Refining a nanobody against an archease

The target is an archease from Chloroflexota, and the sequence used here may represent one domain of the protein.

Target sequence: MCVPGMKKAFEIIDHTADVGIIAYGADVEELFSNVALALSSLITEPESIEEKLRLGLEVRSKGRDNLLVEWLNELIYLFDVKHILFNRFDINSLTLNRLKADCYGEEFSPLKHKINAGVKAATYHMLKLDRNGNGYRAQVIFDV

The binder is a nanobody of 112 residues, starting from this sequence: EVQLVESGGGLVQAGGSLRLSCVASGIASLSPYMAWYRQPPGNERDWVATIYRRATKYADSVKGRFTVSRDNAKNTLYLQMNSLEPEDTATYYCWDNQREIWGQGTLVTVSS

Computed backbone of the complex, before any changes:
């Protein structure tokens, strides 16, 4: 998704039988937010989601790569099990082992939200999280 | 073109049960994201139930009485309706979210 006057936040990559993203951020918090927004764009059209609810999330893991995967899988779980779609992610705290975020969105409504892809999981396959110049970049492949 | 066909509607006395089916035509499989809606006579189409992969949700008015399920081997979506009430009288439609298509509907009439 690109907005005029902003650097590119992410791009979708098509990879054989899987789908992936490459996301960017000026800092790690923005990167984690943009990766989550990219996931939402794989699932549905984020602009169809209204911010009717807020959910505070805490995710813990060992290391930043693991934390990224667990972050995305928590969001996938919330859609799979609770039917909640998010379009905004405020990362309040991010360390190597812990993430705290406020996530905004609404319950899935079958006539309002068209589901484009059935994302089963974020994977460690070809997972890459590194500095890119003065910012950060992440590549994530999803199981669909 | 993929079409959805509902069946299983009919006349039933209050307290009775019916099972509705929704089948996709051709070689297409039903979407993992399906829903049931109903349209009471002279009224708007109302949401009844949604099935998404591993989870189901129900309108408050049918919770505990209706069950949505699917059989992937038969490519069929079901709505089991128990303890039917006259207020459940409606034409019932299935909705395939990914294809954005409705079935033609099946009429359920619940008599007192």
């Amino acid at each position: 998704m690109c907005v005029p006057g902003m650097k590119k936040a992410f791009e979708i990559i098509d990879h054989t039988a899987d789908v992936g993203i490459i996301a960017y951020g000026a800092d790690v918090e923005e990167l984690f937010s943009n990766v989550a927004l990219a996931l939402s764009s794989l699932i549905t059209e984020p602009e169809s989601i209204e911010e009717k609810l807020r959910l505070g999330l805490e995710v813990r893991s060992k290391g930043r790569d693991n934390l990224l995967v667990e972050w995305l899988n928590e969001l996938i779980y919330l859609f799979d099990v609770k039917h909640i779609l998010f379009n905004r992610f405020d990362i309040n705290s991010l360390t190597l082992n812990r993430l705290k975020a406020d996530c905004y969105g609404e319950e899935f409504s079958p006539l309002k939200h068209k589901i484009n892809a059935g994302v089963k999981a974020a994977t460690y396959h070809m997972l890459k999280l590194d500095r890119n110049g003065n910012g950060y970049r992440a590549q994530v492949i999803f199981d669909v | 073109e993929v079409q959805l066909v509902e069946s299983g509607g009919g006349l039933v006395q209050a307290g009775g049960s019916l099972r509705l089916s929704c089948v996709a035509s051709g070689i297409a499989s039903l979407s993992p994201y399906m829903a049931w809606y109903r349209q009471p006579p002279g009224n708007e189409r109302d949401w009844v139930a949604t099935i998404y992969r591993r989870a189901t949700k129900y309108a408050d008015s049918v919770k505990g009485r209706f069950t949505v399920s699917r059989d992937n081997a038969k490519n069929t979506l079901y709505l089991q309706m128990n303890s039917l009430e006259p207020e459940d009288t409606a034409t019932y439609y299935c909705w395939d979210n990914q294809r954005e298509i409705w079935g033609q509907g099946t009429l359920v009439t619940v008599s007192s």

The site on the target combines a helical stretch around F79 and D80, the nearby loop residue H83, and a long loop from E107 to V119 that leads into a strand at K120. Residues are numbered sequentially along each chain, so nanobody positions do not follow an antibody numbering scheme. All structures and binding changes described here are computed, and none is measured. Each trial makes one substitution in the parent sequence, meaning the best design so far.

The first trial, P32L in CDR1, is predicted to be very harmful. The binder's P32 has no steady contact with the target, yet with leucine there is no reliable model of the complex. Lost contacts cannot explain this, though the rigid proline may help shape CDR1.

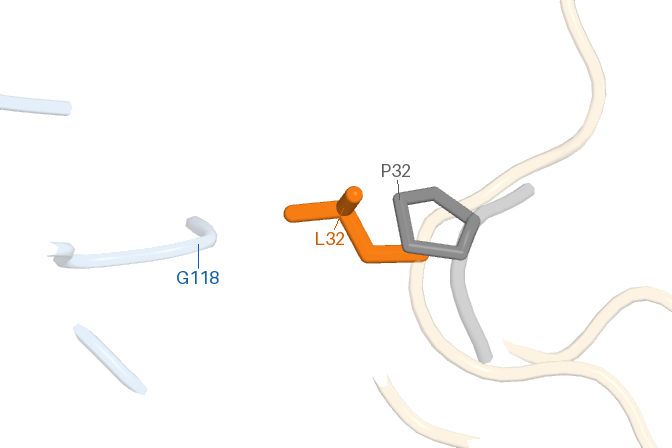
P32L near target G118, with the old side chain in gray, the new one in orange and the target in blue. Dashes in these pictures mark polar contacts in a single prediction; the text follows the consensus of the predictions, so the two can differ.

With N97I in CDR3, computed binding goes down sharply. The binder's N97 hydrogen bonds to the backbone of target P110, H113 and I115. An isoleucine side chain cannot form such bonds, which probably explains why the variant has no convincing placement on the target.

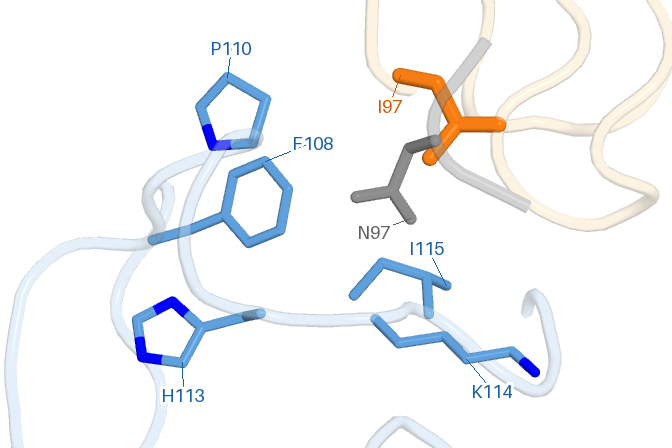
N97I beside target F108, P110, H113, K114 and I115.

R53H in CDR2 makes predicted binding much weaker. The arginine lies against target G118 and K120 and hydrogen bonds to the G118 backbone. The shorter histidine may be unable to reach as far, and the binding geometry becomes uncertain.

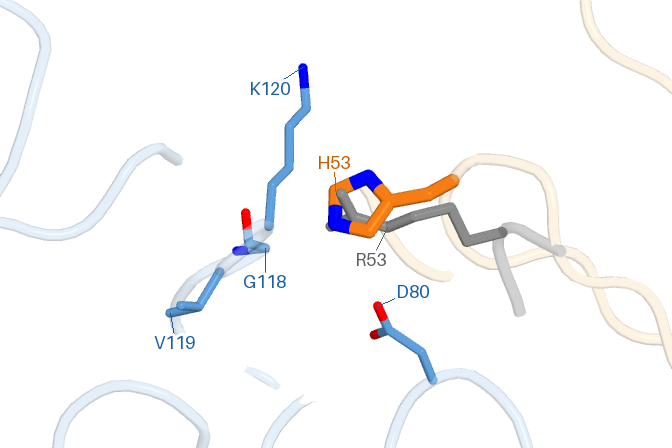
R53H with target D80, G118, V119 and K120.

Y33V in CDR1 is predicted to be helpful. Tyrosine rests on target I115, whereas valine touches both I115 and F108, suggesting that a compact hydrophobic group fits this patch better. Elsewhere, binder Y52 gains contact with target G118, and binder Q98 loses a hydrogen bond to the I115 backbone. Y33V enters the parent sequence.

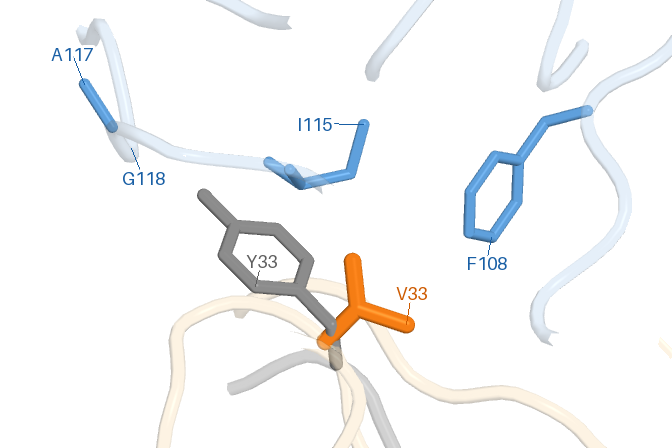
Y33V near target F108, I115, A117 and G118.

The next trial, Y52R in CDR2, ranks worse. Tyrosine contacts target F79, D80 and G118. Arginine contacts F79, D80, H83 and F108, hydrogen bonds to the first three and forms a salt bridge with D80, which also pairs with binder R54. The added contacts do not account for the result, although partly burying a charge among aromatic residues may cost more than they return.

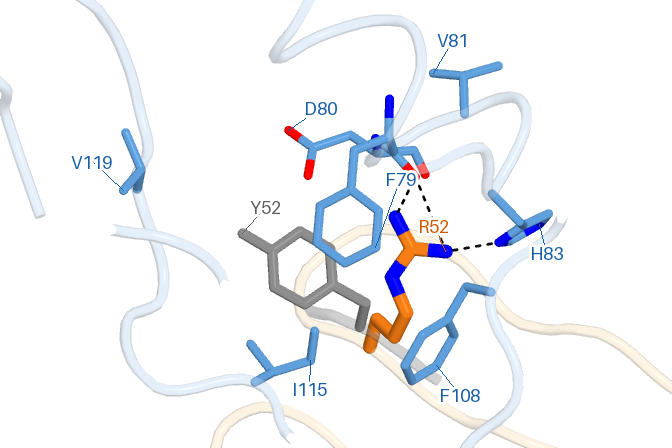
Y52R among target residues including F79, D80, H83 and F108.

Q98D in CDR3 greatly reduces predicted binding. In the parent sequence, the glutamine hydrogen bonds to the backbone of target N116, while the variant yields no dependable complex. Aspartate is shorter, negatively charged and unable to donate a side-chain hydrogen bond, and any of these differences could matter.

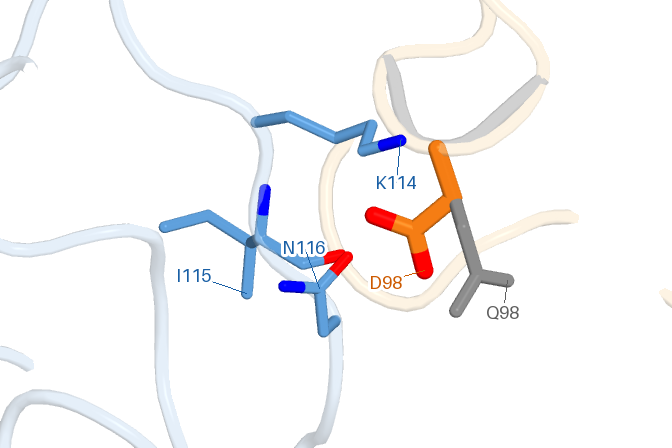
Q98D, overlaid on the earlier design's pose, beside target K114, I115 and N116.

Computed binding goes up with A55S in CDR2. Alanine only grazes target D80 and H83, but serine hydrogen bonds to the D80 backbone and to H83. The hydroxyl seems to exploit nearby polar partners while adding little bulk. The salt bridge between binder K57 and target E107 is absent from this model, but A55S is carried forward.

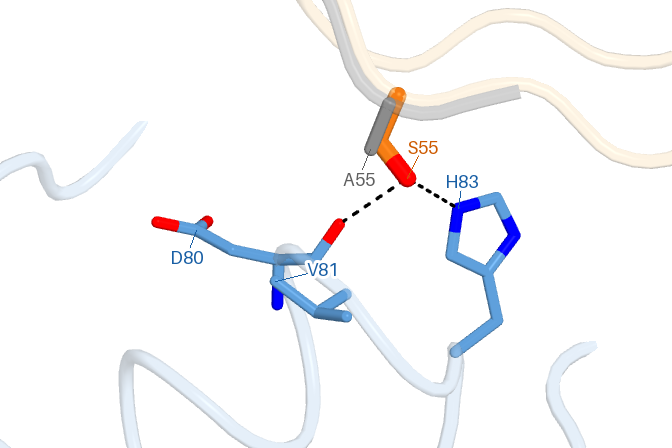
A55S next to target D80, V81 and H83.

V33W ranks far worse than the parent sequence. Valine sits against target F108 and I115, and with tryptophan the nanobody can no longer be placed with confidence. The double ring is probably too large for the space.

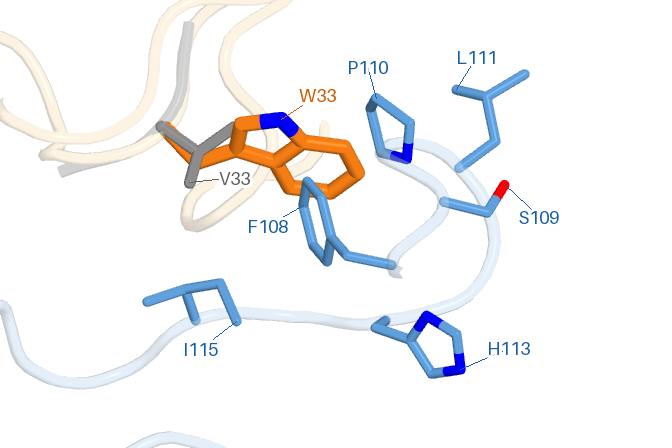
V33W, overlaid on the earlier design's pose, with target loop residues including F108, P110 and I115.

N97D is predicted to be strongly harmful. Aspartate is nearly the same shape as asparagine, but the bonds to the backbone of target P110, H113 and I115 give way to an uncertain complex. A likely reason is that backbone carbonyls need a hydrogen bond donor, which the amide supplies and the carboxylate does not.

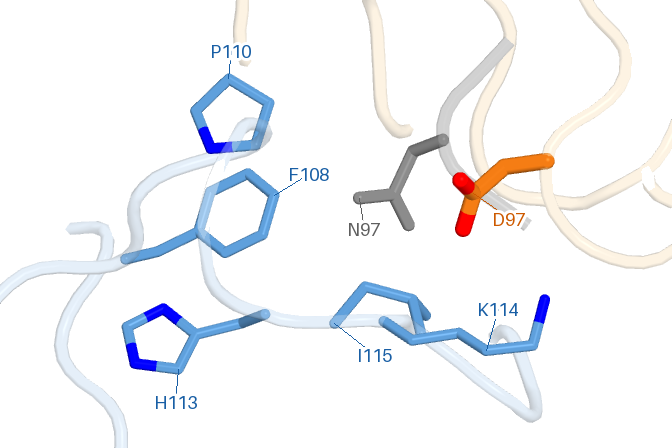
N97D facing target F108, P110, H113, K114 and I115.

With N97Q, predicted binding is also much weaker, and no reliable pose emerges. Glutamine keeps the amide but holds it one carbon farther out. Together with the isoleucine and aspartate results, this suggests that the target backbone requires both the chemistry and the length of asparagine.

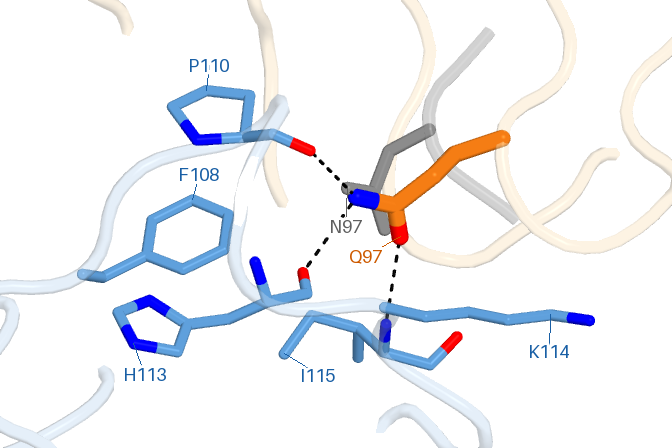
N97Q alongside target F108, P110, H113, K114 and I115.

V33L sends computed binding far down. Leucine keeps the contacts with target F108 and I115 and adds P110. Binder K57 and E100 gain salt bridges to target E107 and K114, respectively, and binder Q98 gains a bond to the I115 backbone. These gains leave the outcome unexplained, though the larger side chain may strain the fit.

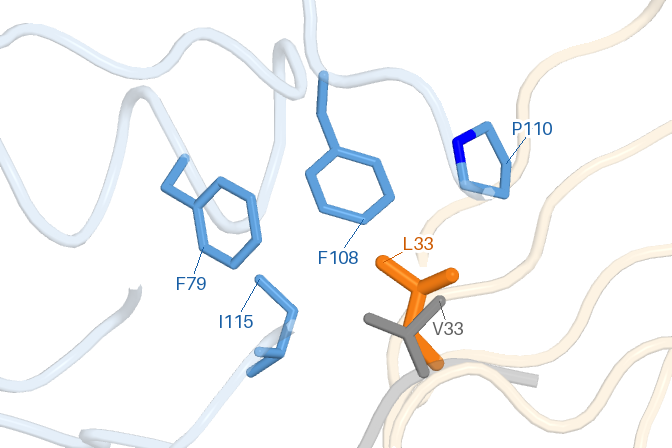
V33L with target F79, F108, P110 and I115.

E100R in CDR3 improves predicted binding. Glutamate lies against target K114, whereas arginine hydrogen bonds to the backbone of target L111. Its long side chain, tipped with donors, seems well suited to reaching the loop backbone despite the lysines nearby. E100R joins the parent sequence.

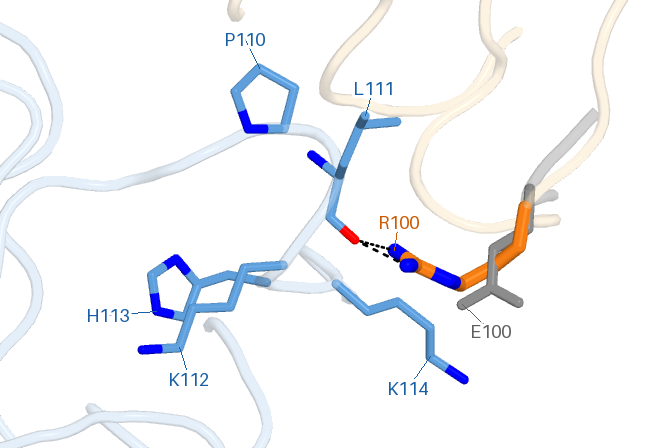
E100R along the target loop from P110 to K114.

V33Y, which restores the starting residue, ranks far worse. The valine contacts with target F108 and I115 are replaced by a complex that cannot be modelled confidently. Tyrosine did allow a pose in the starting design, so the intervening substitutions may have made its bulk harder to accommodate.

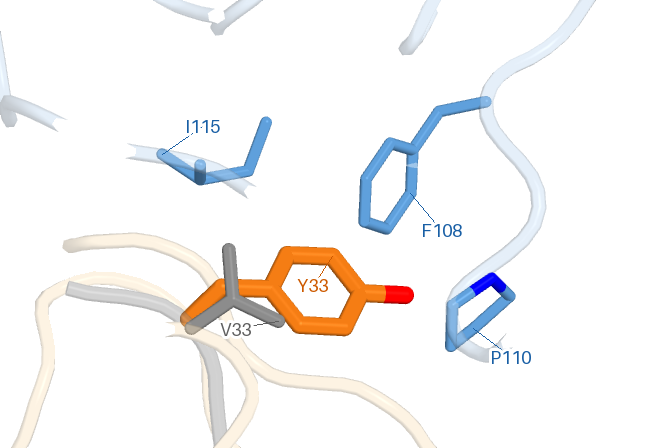
V33Y near target F108, P110 and I115.

Predicted binding is stronger with Y52F. Tyrosine touches target F79, D80 and G118, and in this parent it hydrogen bonds to the V119 backbone. Phenylalanine gives up that bond and settles against F79, H83 and F108, an aromatic cluster that plausibly suits a nonpolar ring. Binder P32 also gains contact with target I115 and G118, while target P110 gains binder Y37 and loses binder T50. Y52F is kept.

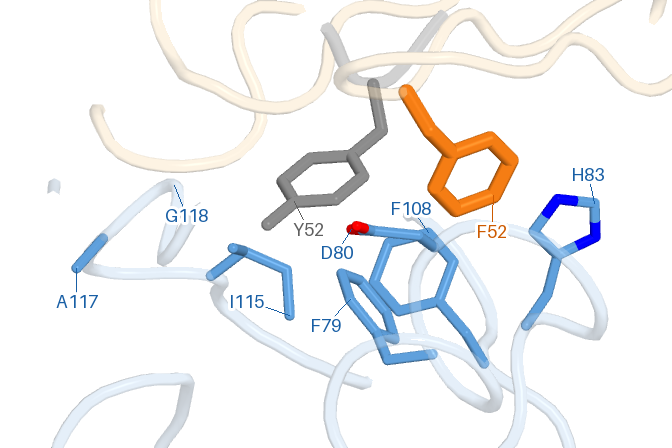
Y52F among target residues including F79, D80, H83 and F108.

V33A is predicted to be harmful, though less so than the larger replacements. Alanine still touches target F108 and I115. Binder A35 and T50 gain contact with P110, and T50 with F108, but binder P32 loses target I115, A117 and G118. The smaller side chain may let the interface shift away from that end of the loop.

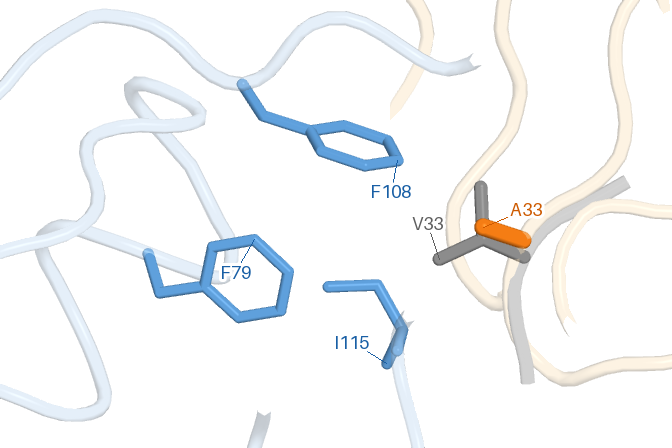
V33A beside target F79, F108 and I115.

With V33R, predicted binding is greatly reduced, and the model gives no trustworthy arrangement of the two proteins. A long, charged side chain is probably a poor match for the hydrophobic space that valine fills at target F108 and I115.

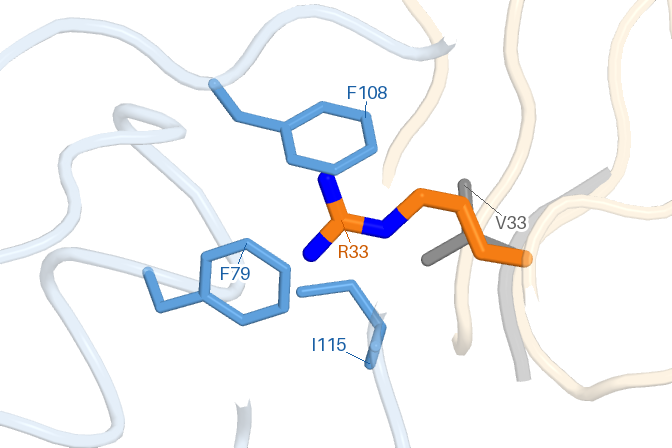
V33R, overlaid on the earlier design's pose, near target F79, F108 and I115.

K57H in CDR2 ranks worse. In the current parent sequence, lysine lies against target H83 and forms a salt bridge with E107. Histidine, shorter and mostly uncharged, keeps only the H83 contact. Losing the charge pair may explain the decline, although binder P32 also loses target I115, while binder A35 and T50 gain P110.

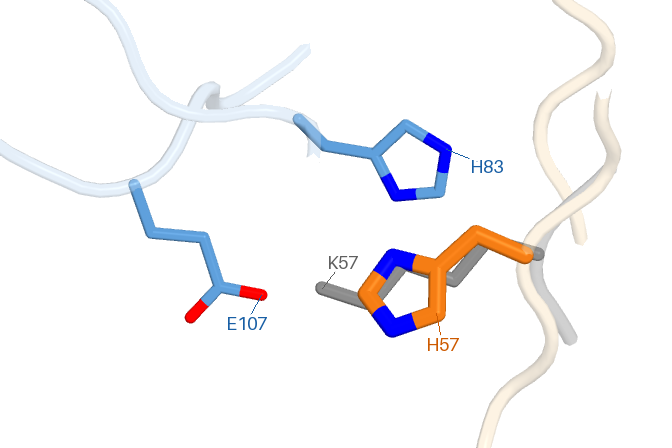
K57H with target H83 and E107.

The best design overall is Y33V/Y52F/A55S/E100R. It ranks far better than the starting nanobody, and its interface is predicted with confidence.

Final sequence: EVQLVESGGGLVQAGGSLRLSCVASGIASLSPVMAWYRQPPGNERDWVATIFRRSTKYADSVKGRFTVSRDNAKNTLYLQMNSLEPEDTATYYCWDNQRRIWGQGTLVTVSS

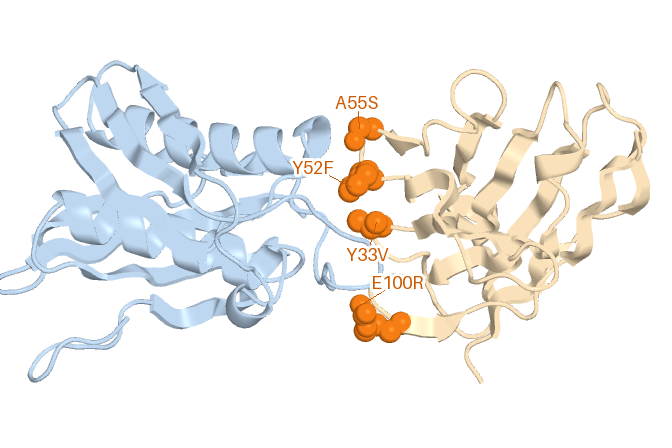
The whole final complex, with the target in pale blue, the binder in pale orange and the side chains of Y33V/Y52F/A55S/E100R as orange spheres.

Against this target, the predictions favor a closely fitted hydrophobic center. Binder position 33 does best with valine against target F108 and I115, and position 52 with phenylalanine against F79, H83 and F108. Proline at 32 contacts target I115, A117 and G118. Binder Y37, W95 and W102 cover the P110 and L111 patch, although no trial tests them.

Around that center, the predictions favor hydrogen bonds to the target backbone, made by asparagine at 97, glutamine at 98 and arginine at 100 along the long loop, and by serine at 55 near the helix. They also favor keeping long, positive side chains at 53 and 57, which pair with target D80 and E107 in the final model, where the untested binder R54 also meets D80.

The changes to avoid are enlarging or shrinking V33, placing arginine at 52, exchanging R53 or K57 for histidine, and disturbing P32, N97 or Q98. At 97, even close chemical relatives fare badly. Extra contacts alone do not ensure stronger predicted binding, which appears to depend more on whether each side chain has the size and chemistry its place requires.